# Design review: a helical minibinder against a Thalassolituus DUF1801 protein

The starting design was a 75-residue minibinder that laid two helices against a DUF1801 domain-containing protein from Thalassolituus. All structures and binding outcomes here were computed, and none has been checked by experiment.

Target sequence: MSKHWTPVTERHLAAMLRHAEQQMDPALHQIWQLIRLPLPELWQQHPWGDEGCGFWVVAVFGKTCVYFNDISQGFNSSIFMSWGHIEDYQTHTDALDVHLERLFQSHPDLTSAAN

Starting design: SLERTIRQIKRHIAFLEEAIRILRRELEEVERRGPGSPSAKREMELIIKLIALLLENLGYAEEALREAEEELRRQ

Predicted complex (target, then binder):
């Protein structure tokens, strides 16, 4: 069993983000554009991220970060207490657009007001 | 490093401030055209909610900056 992995390249990540953006409906796409980081950032997460030097964080809102889990090959979210450190880890992941849609279900005003 | 983290937070704050400015200008434009249609009314409502989201996130980002700067001073 290999315990070592490397983060996807920035080029590969950018391609995944572009693909996910094409799948978003207009309301979700607008929210995404406002919460995404200008540039993805590699954040630490202990212990799962330690094997690969961290996980890519692609968006931040409030005290929540959205990260790419190289182990599960998908996106999830975590709280963070300090910028650059992901507090939680989930094995379940989804494509970015699917994850974001679920994440913003509790904010119907933002998603239902579009169009 | 904390120096890198501070630069990242400042970049995020600058992004949020610019996004808020753009949305406020868009809101003024929609208001100027008049809310004569249901789609115009929905557009204004969305812009207002997006500004509120960004202002909340700006507050959290400013808190994060303050915390990172305090941590740097302790080093």

On the binder's first helix, Thr5, Ile9 and His12 gathered around target Trp83, a loop residue, with His12 also reaching Leu37. Binder Gln8 met target Glu41, Arg11 lay against the target's Pro38 and Leu39, and Phe15 covered its Leu34 and Pro38.

On the second helix, Arg42, Leu46 and Lys49 faced the target's C-terminal stretch, while Leu50 and Leu54 rested on the target helix bearing Leu34. Binder Asn57 packed against target Phe61 and hydrogen-bonded to the Gly62 backbone, and binder Tyr60 lay over target Gly62 and Lys63.

Each variant was built on the best design so far, called the reference, and compared with it.

## The target's C-terminal stretch and Leu34

For the K49F variant, predicted binding to the target deteriorated sharply. Binder Lys49 had rested against target Asp109, whereas the variant could not be placed on the target with confidence. Losing a positive charge beside an acidic residue may have mattered in this setting, but there were no new contacts to test that idea. The starting design remained the reference.

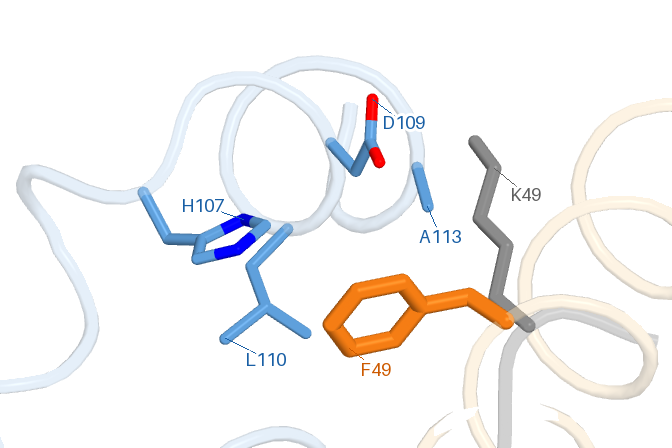
K49F beside target His107, Asp109, Leu110 and Ala113, with the old side chain gray, the new one orange and target residues blue. Dashes in these pictures mark polar contacts in a single prediction; a bond that most other predictions lack is treated as absent in the text.

The variant with Q8H and L46F was likely to bind far less avidly than the reference. Binder Gln8 had touched target Glu41, and Leu46 had lain against the target's Ala113 and Ala114. With rings at both positions, no reliable binding mode emerged. Either ring might have fitted poorly, and both mutations were dropped.

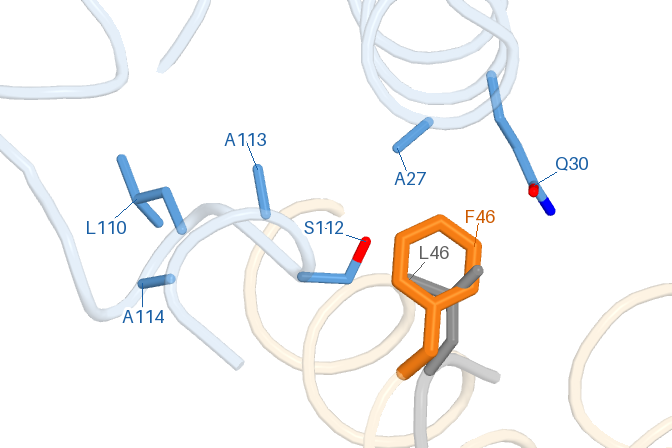
L46F near target Ala27, Gln30, Leu110, Ala113 and Ala114.

In the variant with L16F and L46I, the modelled interaction was greatly weakened. Binder Leu16, on the first helix, had only grazed target Leu34, while Leu46 had contacted the target's C-terminal alanines. Phenylalanine adds bulk and isoleucine branches closer to the backbone, but the complex was too uncertain to show whether either was responsible. Neither was kept.

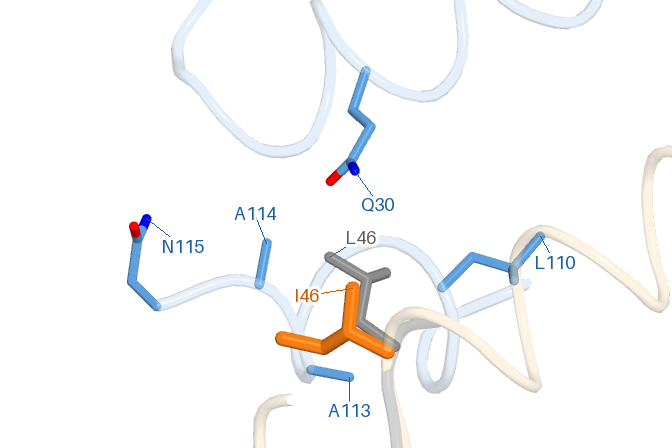
L46I, with the variant laid onto the earlier design's pose, near target Gln30, Leu110, Ala113, Ala114 and Asn115.

Predicted affinity after K49M and E63D was much reduced. Methionine removed the binder's charge beside target Asp109, and aspartate shortened binder Glu63, which had been only marginally in contact with target Lys63. The variant had no dependable placement, so the cause stayed open and the reference stood.

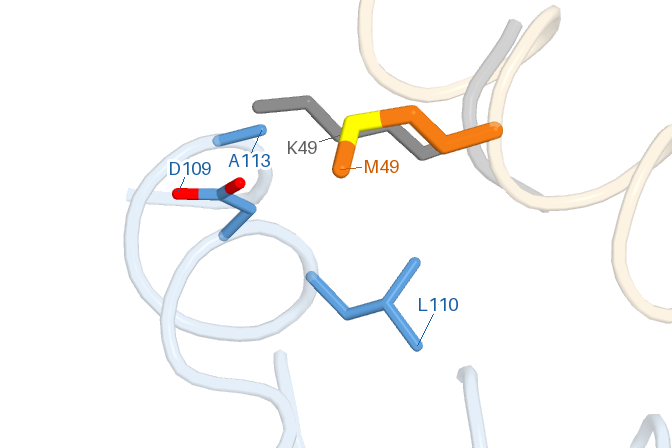
K49M beside target Asp109, Leu110 and Ala113.

The pairing of A19N and K49F was a predicted improvement on the reference. Binder Ala19 had scarcely reached target Leu34, but the longer Asn19 packed against it. Binder Phe49 settled on target Leu110, a suitably hydrophobic partner, in place of lysine's contact with Asp109. Since K49F alone had fared badly, A19N made the difference in this background, perhaps by steadying the first helix. Whether Phe49 itself helped was unresolved. Both mutations entered the new reference.

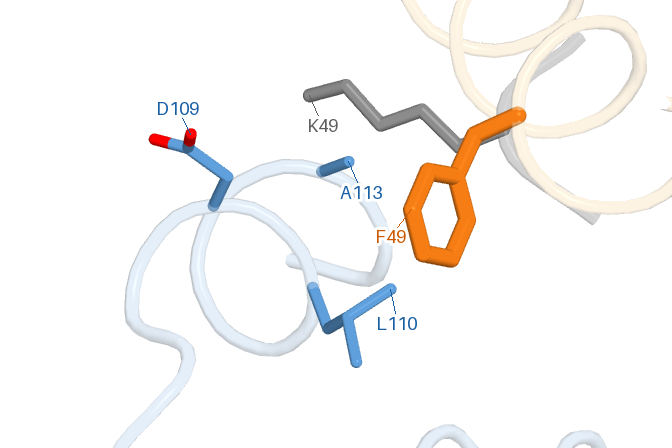
K49F with target Asp109, Leu110 and Ala113.

Per the model, N19D with R42T probably lowered affinity a great deal. Binder Asp19 still lay against target Leu34. Binder Arg42 had no stable partner in the reference, whereas Thr42 met target Ala113, and Phe49 gained a contact with target His107. These contacts did not explain the decline. A charge beside a hydrophobic leucine could have been costly to desolvate, but N19D was not tested alone. Both mutations were discarded.

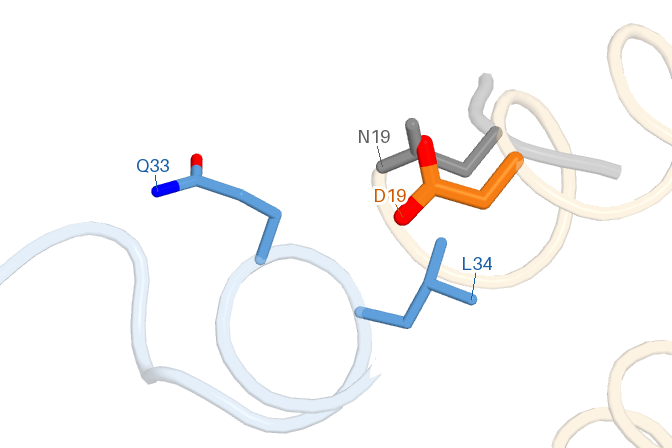
N19D beside target Gln33 and Leu34.

## The target loop at Gly62 and Lys63

For the A64D variant, predicted binding improved. Binder Ala64, late in the second helix, had only brushed target Trp83. Asp64 packed against that ring and formed a salt bridge with target Lys63. This single mutation probably helped by giving the lysine an opposite charge while reaching a second target loop, and it was carried into the reference.

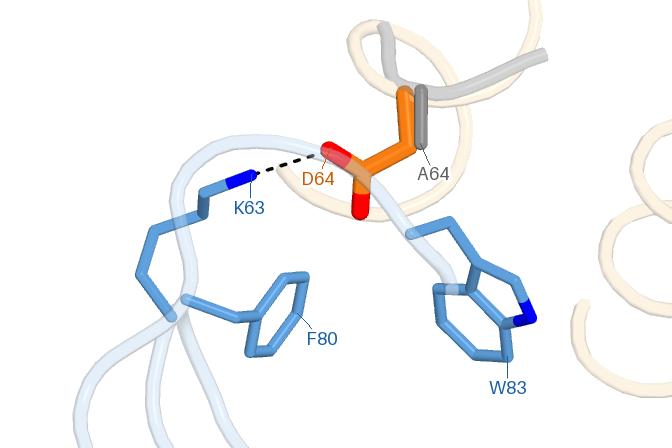
A64D among target Lys63, Phe80 and Trp83.

The Y60W variant was expected to bind about as well as the reference. Binder Trp60 covered target Gly62 and Lys63 just as tyrosine had. The larger ring apparently found nothing more to engage on this loop, so Tyr60 stayed.

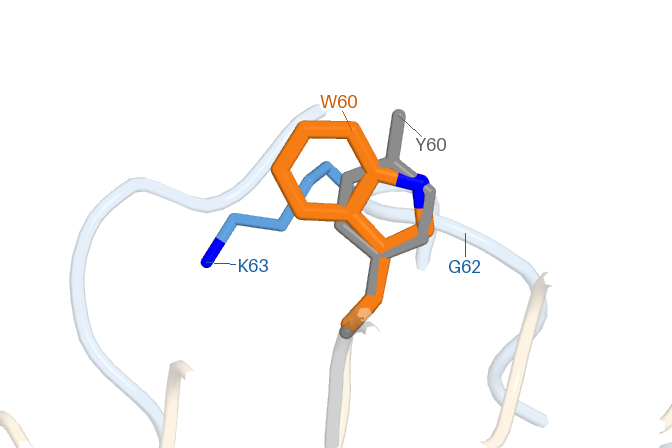
Y60W over target Gly62 and Lys63.

In the variant with F49H and Y60S, the modelled interaction was preserved. Binder Phe49 had contacted target His107 and Asp109 in this reference, and His49 kept only Asp109. Binder Ser60 retained target Gly62 but lost Lys63. Elsewhere, binder Leu23 replaced Phe15 against target Leu34, and binder Leu46 reached target Leu110. Either the two large rings were dispensable or the shifted packing compensated. The reference was unchanged.

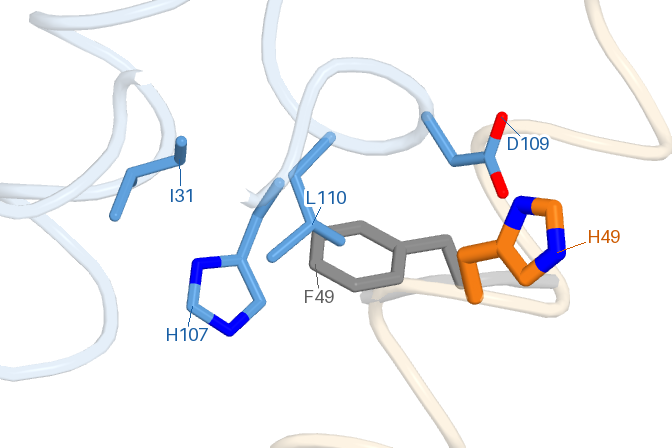
F49H near target Ile31, His107, Asp109 and Leu110.

## Around target Trp83 and Gln30

Predicted affinity after T5Y and H12Y fell steeply. Binder Thr5 had touched target Trp83, and His12 had sat among the target's Leu37, Val60 and Trp83. The variant yielded no trustworthy complex. Two tyrosines may have crowded the same tryptophan, though neither could be blamed individually, and both were set aside.

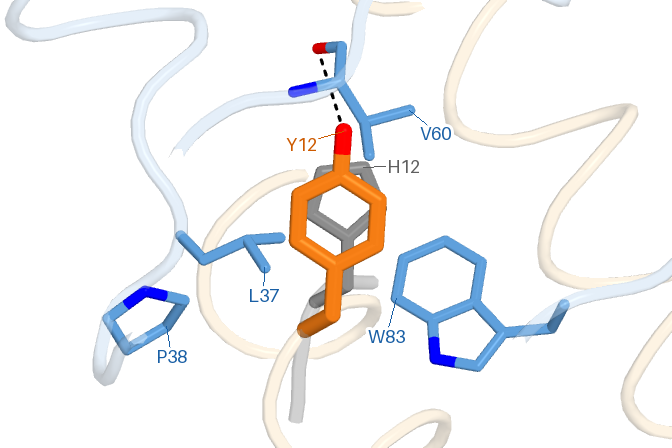
H12Y among target Leu37, Pro38, Val60 and Trp83.

The combination of L46Y and D64E brought essentially no predicted change from the reference. Binder Leu46 had by now only skimmed target Gln30, and Tyr46 made similarly faint contact with target Ala27, Gln30 and Ile31. Binder Glu64 kept the salt bridge to target Lys63, packed against Phe80 and Trp83, and hydrogen-bonded to the Trp83 backbone. Binder Phe15 lost target Leu34, which may have offset those additions. Neither mutation was adopted.

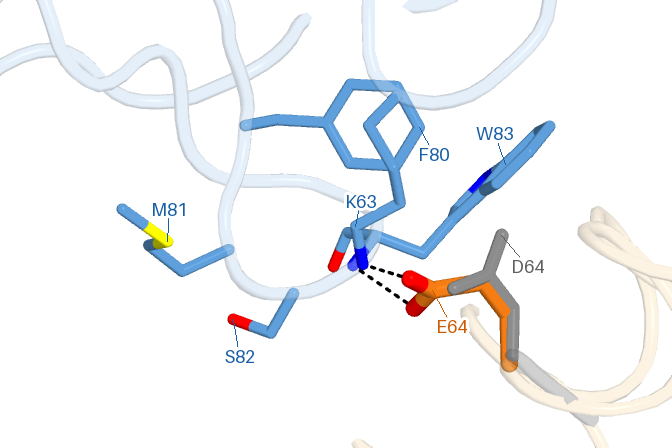
D64E beside target Lys63 and the stretch from Phe80 to Trp83.

Per the model, H12F with D64L probably cut affinity substantially. Binder Phe12 kept histidine's target partners, Leu37, Val60 and Trp83. Binder Leu64 lay against target Phe80 and Trp83 but could not form the salt bridge to Lys63. Binder Leu23, Leu46 and Asn57 gained contacts with target Leu34, Ala113 and the Val60 backbone, respectively, yet the reference held. The loss of polar bonding at position 64 was a plausible cause, though not an isolated one.

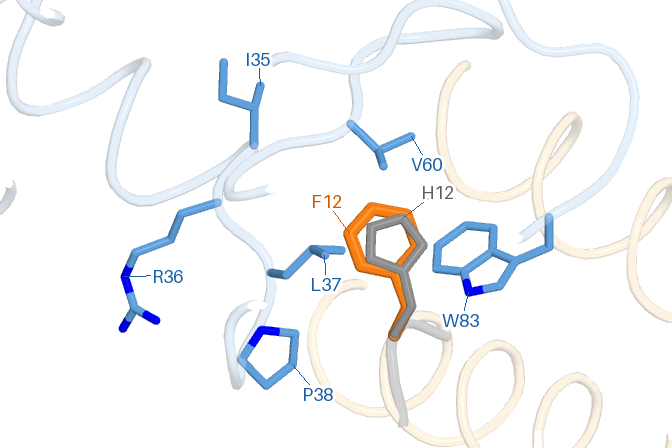
H12F among target Leu37, Pro38, Val60 and Trp83.

For the variant with H12F and L46N, predicted binding improved. Binder Phe12 again occupied the hydrophobic site formed by target Leu37, Val60 and Trp83, which plausibly suited it better than the more polar histidine. Binder Asn46 hydrogen-bonded to target Gln30, where leucine had made little contact. Binder Leu53 also gained target Phe61, and Asn57 bonded to the target's Val60 backbone. The credit could not be divided, and both mutations joined the reference. The result also pointed toward D64L as the liability in the preceding variant.

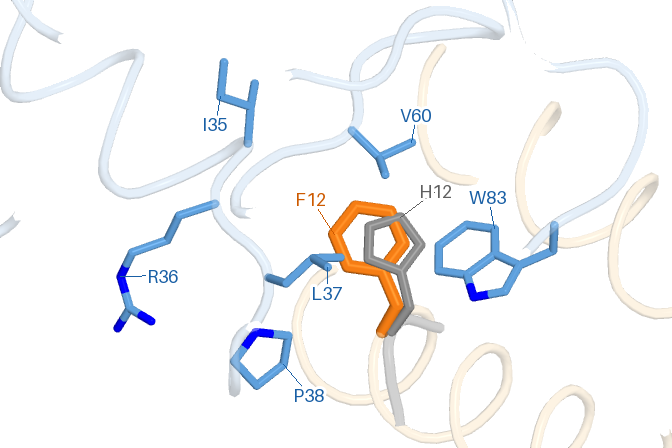
H12F with target Ile35 through Pro38, Val60 and Trp83.

## Target Leu34 and the loops bearing Arg36, Lys63 and Phe80

The F15Y variant was predicted to bind about as avidly as the reference. Binder Phe15 had packed against target Leu34, Arg36 and Pro38. Tyr15 kept the latter two and hydrogen-bonded to target Arg36 and the Gln33 backbone. Exchanging hydrophobic contact for polar bonds seemed an even trade, and Phe15 was retained.

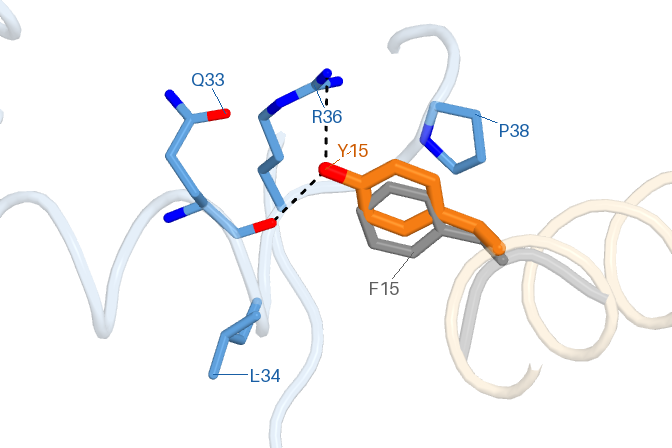
F15Y beside target Gln33, Leu34, Arg36 and Pro38.

In the variant with N19V and Y60H, the computed interaction was markedly weakened. Binder Val19 hardly reached target Leu34, where asparagine had packed, while His60 kept the contacts with target Gly62 and Lys63. Binder Phe15 lost target Arg36, and Asn46 lost its bond to target Gln30. The earlier tolerance at position 60 made N19V the likelier cause, without proving it. Neither mutation went forward.

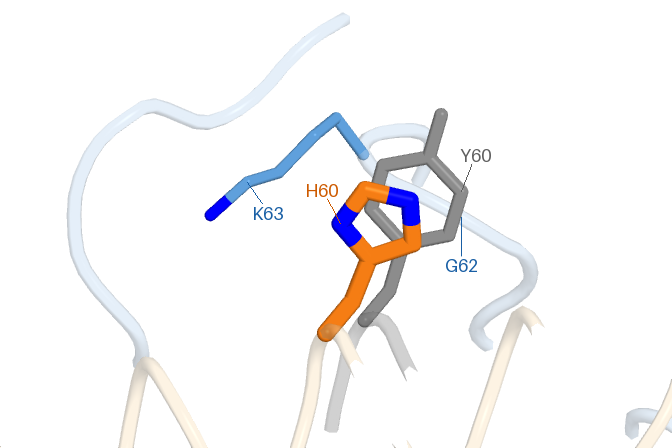
Y60H over target Gly62 and Lys63.

Predicted affinity after D64R was about the same. The charge reversal removed the salt bridge to target Lys63, but binder Arg64 hydrogen-bonded to the backbone of target Phe80 and Met81 and lay along Phe80 and Trp83. A negative charge was therefore apparently unnecessary when other polar bonds were available. Asp64 remained in the reference.

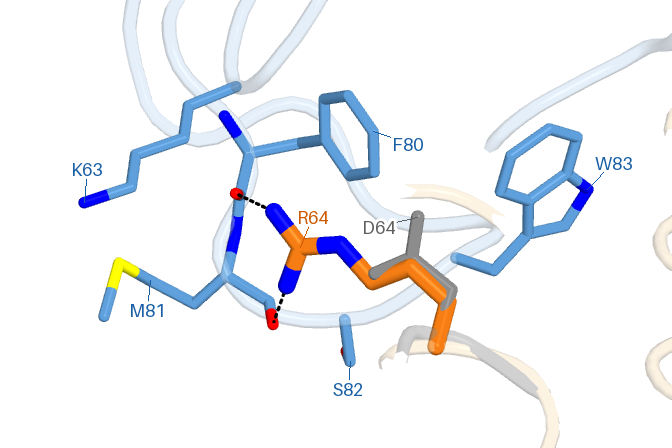
D64R beside target Lys63, Phe80, Met81, Ser82 and Trp83.

## The target strands at Glu41, Val60 and Phe61

Together, R11M and N57V were a large predicted regression from the reference. Binder Arg11 had packed against target Pro38 and Leu39 and formed a salt bridge with Glu41. Binder Asn57 had rested on target Phe61 and bonded to the backbone of Val60 and Gly62. Neither nonpolar replacement could supply those polar bonds, which may explain why no convincing arrangement was found. Both were rejected, with their separate costs unknown.

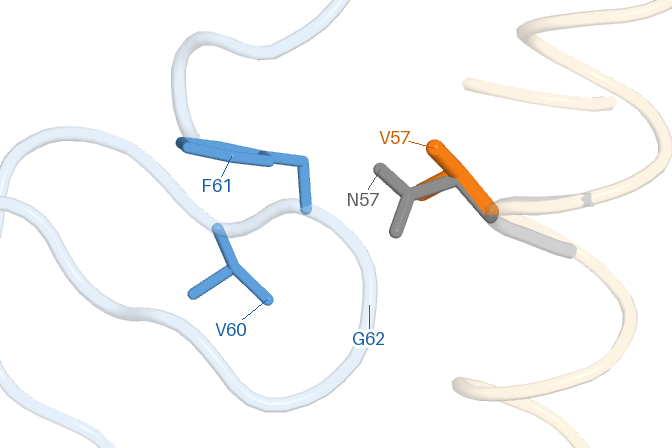
N57V beside target Val60, Phe61 and Gly62.

Per the model, Q8N with F12V probably lowered affinity by a wide margin. Binder Asn8 kept glutamine's contact with target Glu41 and added a hydrogen bond. Binder Val12 reached only target Trp83, giving up Leu37 and Val60. Binder Phe15 also lost target Arg36, and Asn57 lost its bond to target Val60. An underfilled hydrophobic site seemed the likeliest reason, although the mutations were not separated. The reference stood.

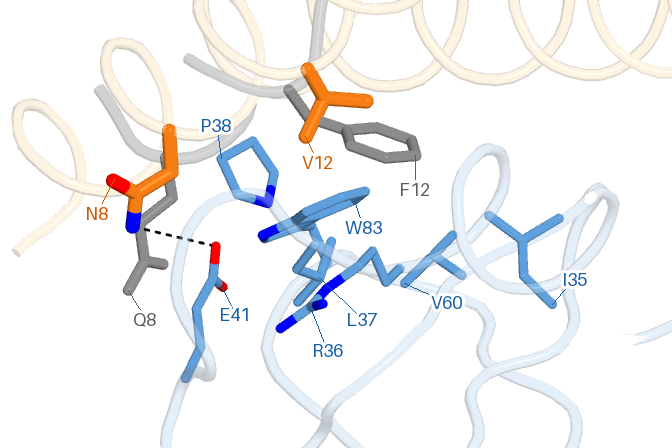
F12V and Q8N with target Leu37, Pro38, Glu41, Val60 and Trp83.

## The whole interface

The best design overall carried H12F, A19N, L46N, K49F and A64D. It was predicted to bind far better than the starting design, and its interface was modelled with confidence.

Final design: SLERTIRQIKRFIAFLEENIRILRRELEEVERRGPGSPSAKREMENIIFLIALLLENLGYAEEDLREAEEELRRQ

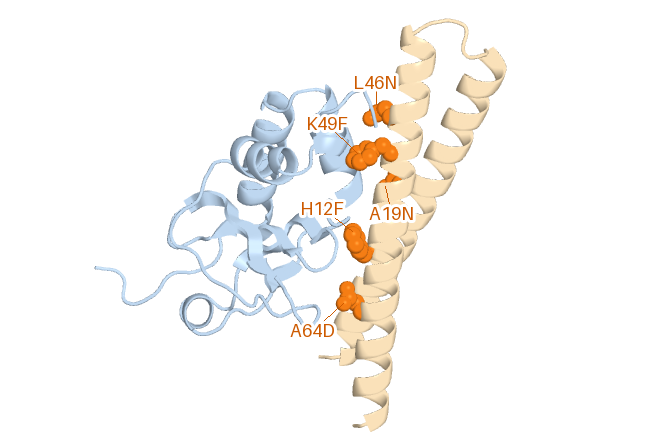
The whole final complex, with the target pale blue, the binder pale orange and side chains that differ from the start as orange spheres.

On the binder's first helix, the predictions favored a ring at position 12 that spanned target Leu37, Val60 and Trp83, with phenylalanine in the best design. They favored neutral Asn19 against target Leu34 and accepted either phenylalanine or tyrosine at position 15. Binder Arg11, paired with target Glu41, appeared worth preserving, although it was only changed together with Asn57.

On the second helix, the favored design placed Asn46 by target Gln30 and Asn57 against the backbone of target Val60 and Gly62. Between them, binder Leu50, Leu53 and Leu54 supplied hydrophobic packing and were never varied. Position 64 was best served by a side chain that both touched target Trp83 and made polar bonds, as aspartate, glutamate and arginine did. Position 60 seemed more permissive, while the result at position 49 depended on the accompanying mutations.

The predictions disfavored variants with valine at binder position 12, tyrosines at both 5 and 12, aspartate or valine at 19, leucine at 64, or nonpolar residues at both 11 and 57. They also disfavored the hydrophobic substitutions at 46 and 49 made without Asn19. Most of these came as paired mutations, so they caution against the combinations more firmly than against any one residue.